Interviewer: The target is pyridoxamine 5'-phosphate oxidase from Nocardia: MWIEPNPTDTEPEPVSGESRPTGHRGSVVDLDRAEAMRLLAQAACGRVVFTRDALPAIRPVRHIVRDDRIIVLVRLISRTTDVVCARDRVVVAYEADDLDPHGRSGWAVVVTGPAHPITDPDLIARYEPMLRSGLDRAGDVVVAIEPTIVSGIALRGGY

The starting design is a 68-residue minibinder: SLFTPEQEARLDEIERETLRRVARRYLGASFEDLSPERKEIVKFYVLVLILRRYDGDIDAYKRAALRR

Predicted structure:
Amino acid sequence: MWIEPNPTDTEPEPVSGESRPTGHRGSVVDLDRAEAMRLLAQAACGRVVFTRDALPAIRPVRHIVRDDRIIVLVRLISRTTDVVCARDRVVVAYEADDLDPHGRSGWAVVVTGPAHPITDPDLIARYEPMLRSGLDRAGDVVVAIEPTIVSGIALRGGY
Amino acid sequence: SLFTPEQEARLDEIERETLRRVARRYLGASFEDLSPERKEIVKFYVLVLILRRYDGDIDAYKRAALRR
């Protein structure tokens, strides 16, 4: 079972124009889909969040964005059950950010949607070299994530 | 369990309200009318939001939700 906080408790602070107790000024701006996807495309890496063997897993990966899809090199399925389910679409989240260490500026994007392996050999040959990095592990394959829900924020520093 | 049956019932209601709100905002539809895959996507999105906001402390989220 999973639960989101009550809207009163979970809404972003509506604080543009009011002081915060944090000791710095800034505001949080919601990004629309197009801007969130643009920022994601400019970043080189992020984190895939998924379920493996009924447990949460997080994989740091390099990515590219092509044709409104996020392309990564990752292994999402368990070897213990994978013979029947190897081509299944798996719901994942993908997060990338570029946050200032002091939290005054930057952005964060979360995409949620189904992921599936790319099986076209021509696409694999094109994408795989662009995705390789020190983060790779044995058994990783080229995977496309479809961005069904795209959300993002930008932090505007108070200069 | 850390919560009474009454609190669990309230948490279930909050969950339903939350799923409907997210489905409307991002998919323009009632949660109940979504395909099974899209229901799963909405549920996972909400889970990721909670984990992000509460640093993975689900019990802190539940306690905050019940205070409302």

Where do they meet?

Designer: The binder's second helix lies across the target's strands, around Val91, Thr112 and Ile149, while the target's N-terminal loop, including Trp2 and Ile3, runs alongside the binder's helices. None of these binders has been made or tested; structures and outcomes alike are computed.

Interviewer: Take the binder's tyrosine 61 to serine. Predicted gain, loss or no change?

Designer: A large predicted loss. Tyr61, in the third helix, rests against the target's Ile3 and hydrogen-bonds to its backbone. With serine, no reliable pose emerges. Its hydroxyl probably cannot reach as far, and the ring's surface is gone.

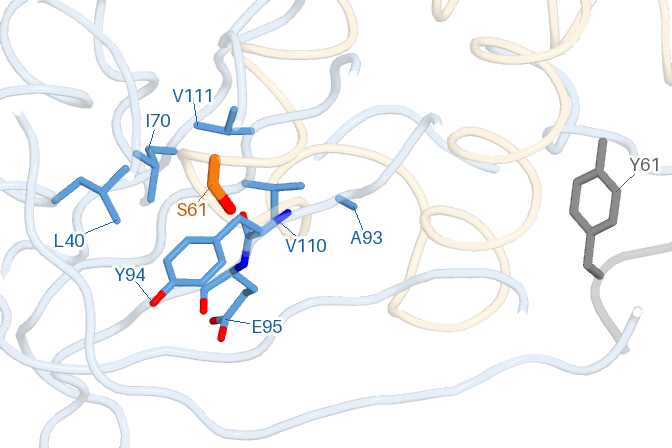
Tyrosine 61 to serine, laid onto the earlier pose near the target's Ala93, Glu95 and Val110, with the old side chain gray, the new orange and target residues blue. Throughout, dashed lines are the polar contacts of just the one model drawn; a bond that most other predictions lack is treated as absent in the text.

Interviewer: With tyrosine 61 to arginine, is binding predicted to be more or less avid?

Designer: Much less avid, and again the placement is uncertain. Arginine has length and can donate hydrogen bonds, but a flexible, charged chain seems a poor replacement for a ring beside the target's Ile3.

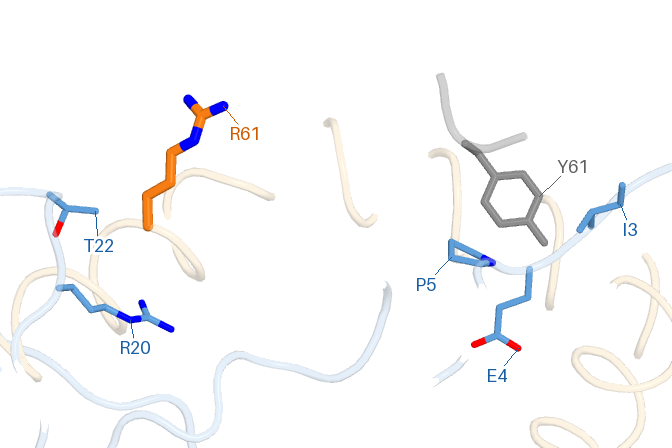
Tyrosine 61 to arginine, laid onto the earlier pose, with the target's Ile3, Glu4 and Pro5.

Interviewer: How would you classify isoleucine 41 to leucine?

Designer: Strongly affinity-reducing, by prediction. Ile41, in the second helix, nestles among the target's Val91, Thr112, Gly113, Pro114, Thr148 and Ile149. Leucine gives no dependable pose. It is equally large but branches farther from the backbone, which suggests that shape matters here.

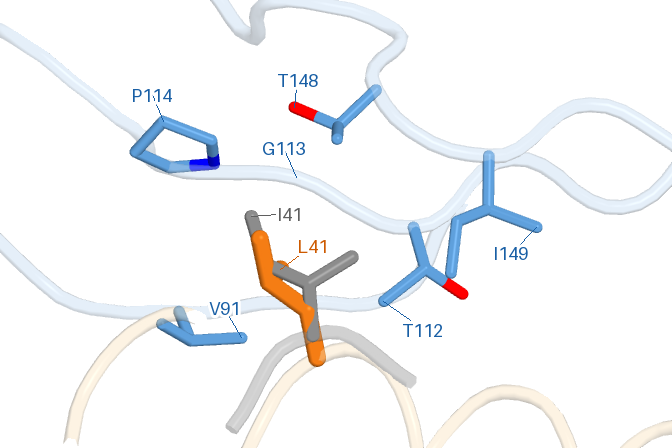
Isoleucine 41 to leucine, with the target's Val91, Thr112, Pro114 and Ile149.

Interviewer: Does lysine 62 to tyrosine improve predicted affinity?

Designer: No, it drops sharply, and the model cannot settle on a pose. Lys62, in the third helix, only grazes the target's Met1, so its contacts don't explain the loss.

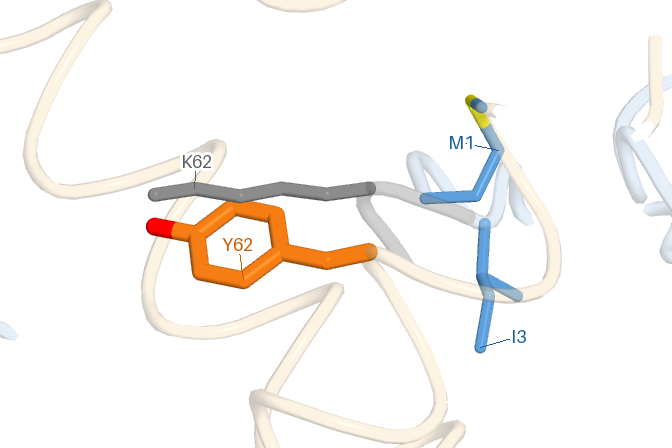
Lysine 62 to tyrosine, with the target's Met1 and Ile3.

Interviewer: How does tyrosine 45 to methionine compare with the working design?

Designer: It is predicted to bind more weakly. Tyr45, in the second helix, lies against the target's Thr112, Ile149 and Ser151, hydrogen-bonding to that serine. Methionine leaves the pose in doubt, perhaps because it offers neither a ring nor a good hydrogen-bonding group.

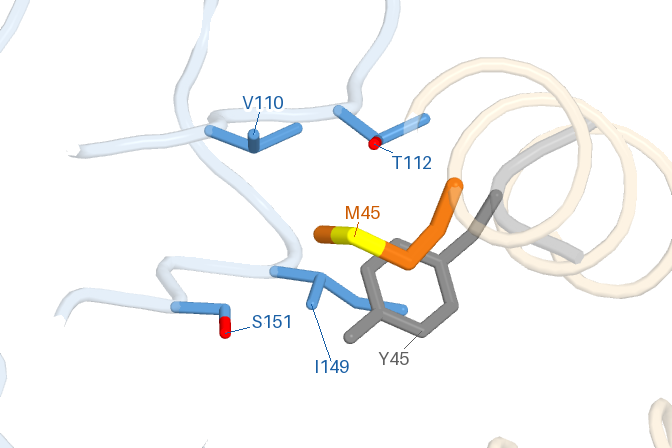
Tyrosine 45 to methionine, with the target's Thr112, Ile149 and Ser151.

Interviewer: Good or bad for predicted binding: aspartate 12 to glycine?

Designer: Neither. The pose shifts, but neither residue at this first-helix position holds a lasting contact with the target. The working design stays.

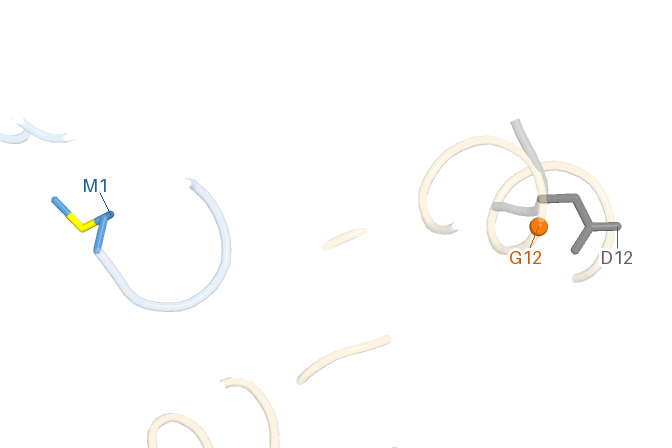
Aspartate 12 to glycine, with the target's Met1.

Interviewer: Gain, loss or no change from arginine 53 to lysine?

Designer: Essentially no predicted change. Arg53, in the second helix, has no consistent partner, while lysine meets the target's Pro5 in a shifted pose. The charge is conserved, and the new contact brings no evident benefit.

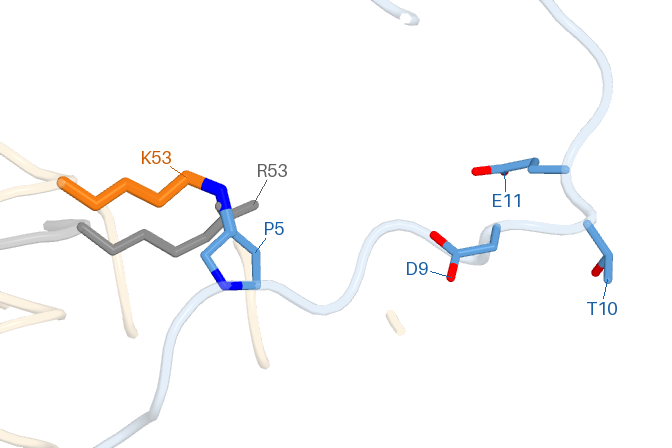
Arginine 53 to lysine, with the target's Pro5, Asp9 and Glu11.

Interviewer: Is lysine 62 to isoleucine expected to bind more or less avidly?

Designer: Far less avidly, with no trustworthy pose. Losing a light touch on the target's Met1 hardly accounts for that. Both replacements remove a charge and add hydrophobic surface, so the lysine may matter to the binder's own structure.

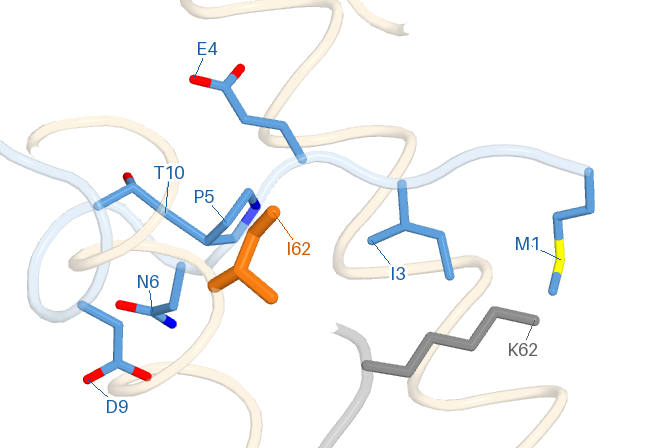
Lysine 62 to isoleucine, laid onto the earlier pose, with the target's Met1, Ile3 and Pro5.

Interviewer: Is leucine 11 to proline enhancing, reducing or neutral?

Designer: Affinity-reducing in the prediction. Leu11 has no regular target contact, yet the variant's placement becomes unreliable. Proline lacks the backbone hydrogen-bond donor a helix needs, so it probably disturbs the first helix.

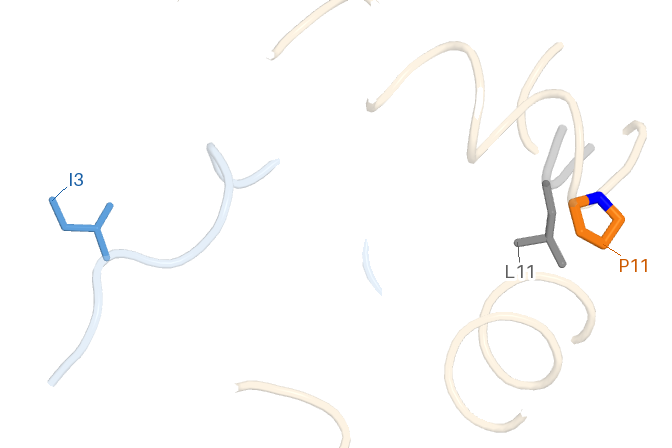
Leucine 11 to proline, with the target's Ile3.

Interviewer: Does phenylalanine 44 to serine raise predicted affinity?

Designer: No, it falls. Phe44, in the second helix, covers the target's Val49, Val91, Val92, Ala93 and Thr112. Serine yields no convincing pose, presumably because a small polar group leaves this largely hydrophobic patch bare.

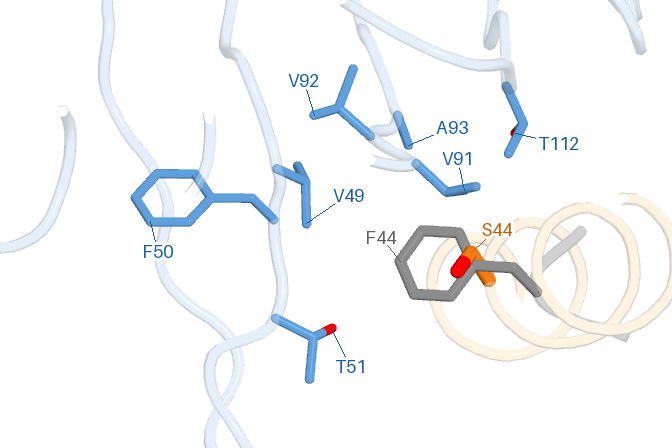
Phenylalanine 44 to serine, with the target's Val49, Val91, Ala93 and Thr112.

Interviewer: Describe how the glutamate 15 to valine variant binds.

Designer: More tightly, by prediction, and it becomes the working design. Glu15, in the first helix, leans on the target's Trp2. Valine keeps no steady contact, and the pose shifts. Removing the charge may favor that rearrangement, but the contacts alone don't explain the gain.

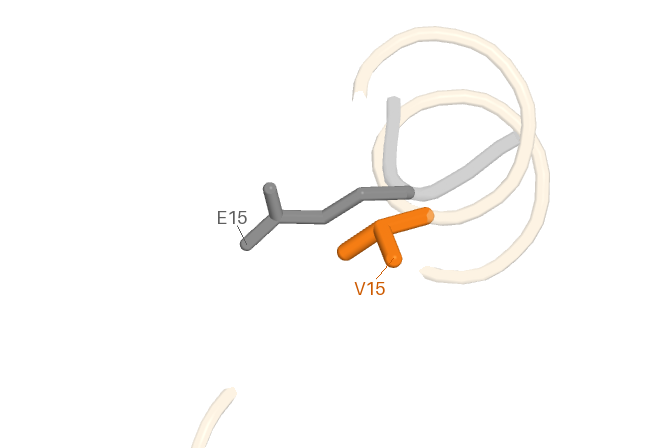
Glutamate 15 to valine, with the old binder laid onto the new pose and no target residue close enough to draw.

Interviewer: Is tyrosine 45 to histidine good or bad?

Designer: Good for predicted binding, and it is carried forward. In the working design, Tyr45 hydrogen-bonds to the target's Ser151 and the backbone of Trp2. Histidine gives up the Trp2 bond, keeps the one to Ser151 and adds one to Thr112, while packing against Val110, Thr112 and Ile149. The binder's Leu27 also gains contact with the target's Ile149, and its Val48 with the target's Val49. A compact polar ring seems to suit these neighboring hydroxyls, supplying bonds that methionine could not.

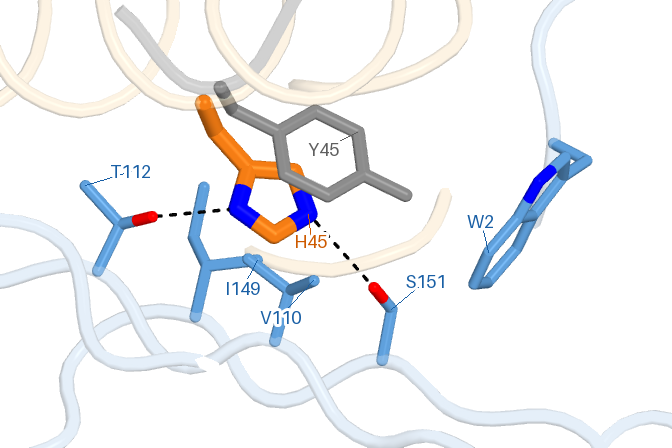
Tyrosine 45 to histidine, with the target's Trp2, Val110, Thr112, Ile149 and Ser151.

Interviewer: Gain, loss or no change from phenylalanine 44 to isoleucine together with arginine 53 to methionine?

Designer: A predicted gain, and both join the working design. Ile44 covers less than phenylalanine did, retaining the target's Val91 and Thr112, but unlike serine it stays hydrophobic. Arg53 only brushed the target's Ile3 and Pro5, whereas Met53 settles against Met1 and Ile3, natural partners for a nonpolar chain. This step cannot separate the two substitutions' contributions.

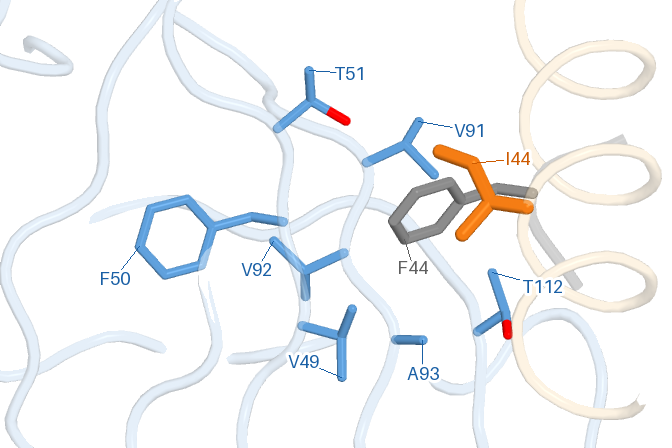
Phenylalanine 44 to isoleucine, with the target's Val49, Val91, Ala93 and Thr112.

Interviewer: More or less avid with leucine 51 to arginine?

Designer: About equally avid in the prediction, so it isn't kept. Leu51, in the second helix, has no stable target contact, and arginine just skims the target's Pro56. The binder's Tyr26 picks up the target's Val150, but its Arg52 comes near the target's like-charged Arg47. These effects may offset each other.

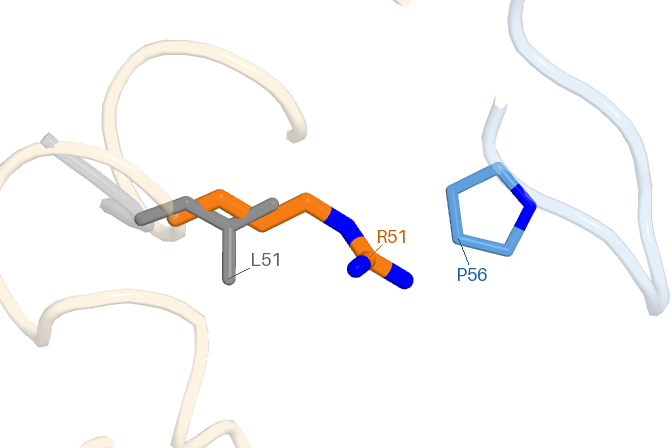
Leucine 51 to arginine, with the target's Pro56.

Interviewer: How would you classify proline 36 to glutamate combined with leucine 51 to arginine?

Designer: Predicted neutral, and neither is kept. Both second-helix positions lack persistent target contacts, before and after. The binder's Val46 gains contact with the target's Ile3, while its Arg52 again approaches the target's Arg47.

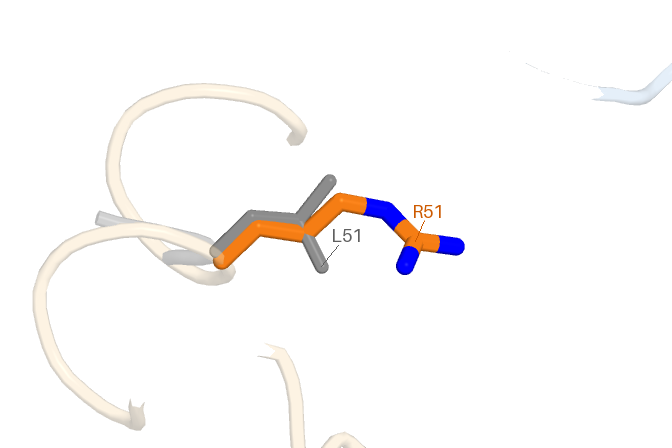
Leucine 51 to arginine in the paired substitution, with no target residue close enough to draw.

Interviewer: Does glutamate 37 to leucine improve affinity?

Designer: No, predicted affinity is about steady. Glu37, in the second helix, forms a salt bridge with the target's Arg89; leucine loses it and only just reaches Val91. The bridge may contribute little, as is common when water competes for the charges. Glutamate stays.

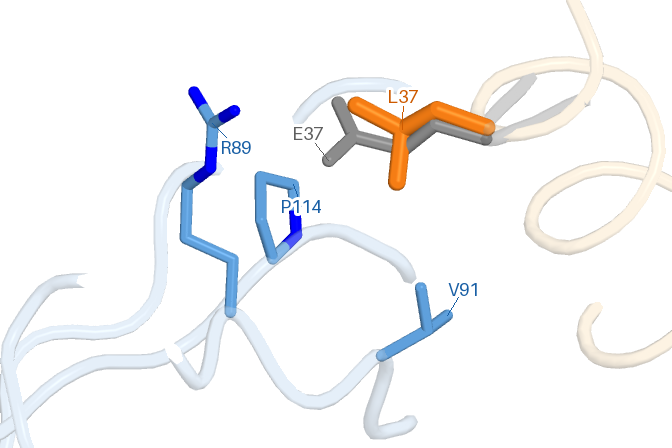
Glutamate 37 to leucine, with the target's Arg89, Val91 and Pro114.

Interviewer: How does alanine 64 to glutamine compare with the working design?

Designer: It is expected to bind much the same, so alanine remains. Ala64, in the third helix, has no firm target contact. Glutamine brushes the target's Glu4, Pro5, Asn6 and Thr8, and the binder's Val46 meets the target's Ile3, but these additions apparently count for little.

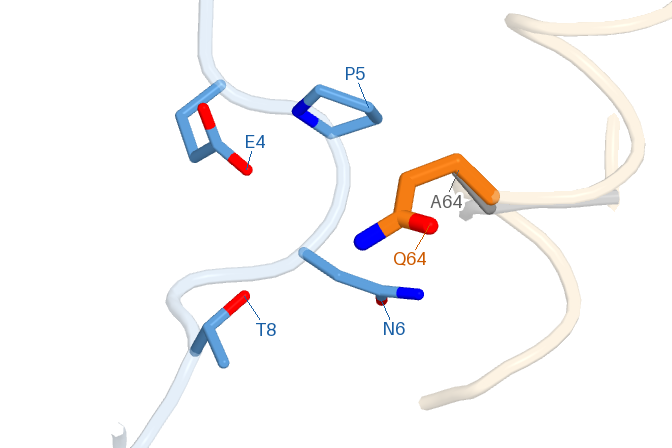
Alanine 64 to glutamine, with the target's Glu4, Pro5, Asn6 and Thr8.

Interviewer: Good or bad: tyrosine 61 to lysine?

Designer: Bad for predicted binding, so tyrosine stays. Tyr61 now rests on the target's Pro5, and lysine holds no lasting contact. The pose shifts, breaking the salt bridge from the binder's Arg25 to the target's Asp30 and parting the binder's Leu49 from the target's Val110. As with serine and arginine, losing the ring seems to unsettle the whole arrangement.

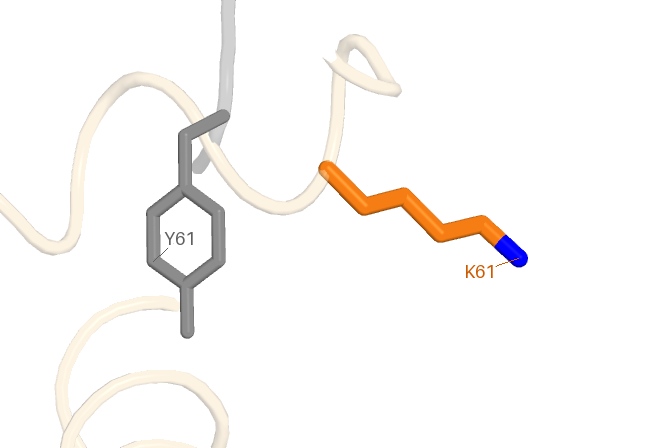
Tyrosine 61 to lysine, with the old binder laid onto the new pose and no target residue close enough to draw.

Interviewer: Which design comes out best overall?

Designer: The one carrying glutamate 15 to valine, phenylalanine 44 to isoleucine, tyrosine 45 to histidine and arginine 53 to methionine. It is predicted to bind far better than the start, with a confidently modelled interface.

Its sequence is: SLFTPEQEARLDEIVRETLRRVARRYLGASFEDLSPERKEIVKIHVLVLILRMYDGDIDAYKRAALRR

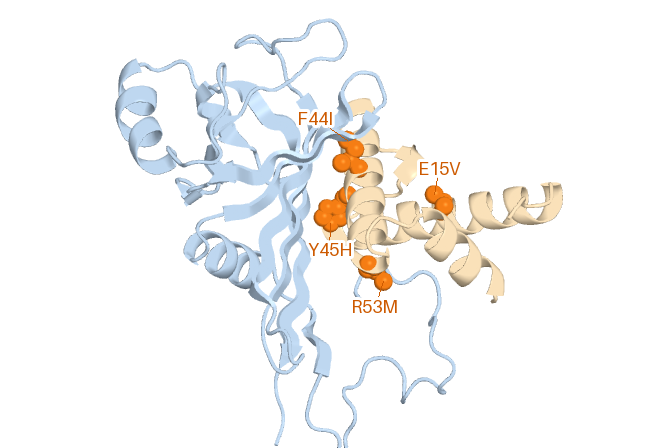
The final complex, with the target pale blue, the binder pale orange and side chains that differ from the start as orange spheres.

Interviewer: What does this target want from a binder?

Designer: The predictions favor a second helix fitted closely to the target's strands. That means isoleucine at 41 among the target's Val91, Thr112 and Ile149, a hydrophobic side chain at 44, and histidine at 45 bonding to the target's Thr112 and Ser151. Along the target's N-terminal loop, they favor keeping the binder's Tyr61 against Pro5. They also favor valine over glutamate at 15, and methionine at 53, though that is supported only in combination with Ile44.

In the final model, the binder's Val48 and Leu49 add hydrophobic packing, its Arg25 pairs with the target's Asp30, and its Arg52 with the target's Glu95 and Asp97, although no step varies these positions.

The predictions argue against leucine at 41, serine at 44, methionine at 45, proline at 11, removing the ring at 61, and replacing Lys62 with tyrosine or isoleucine. Glancing contacts added at the edges bring no predicted benefit.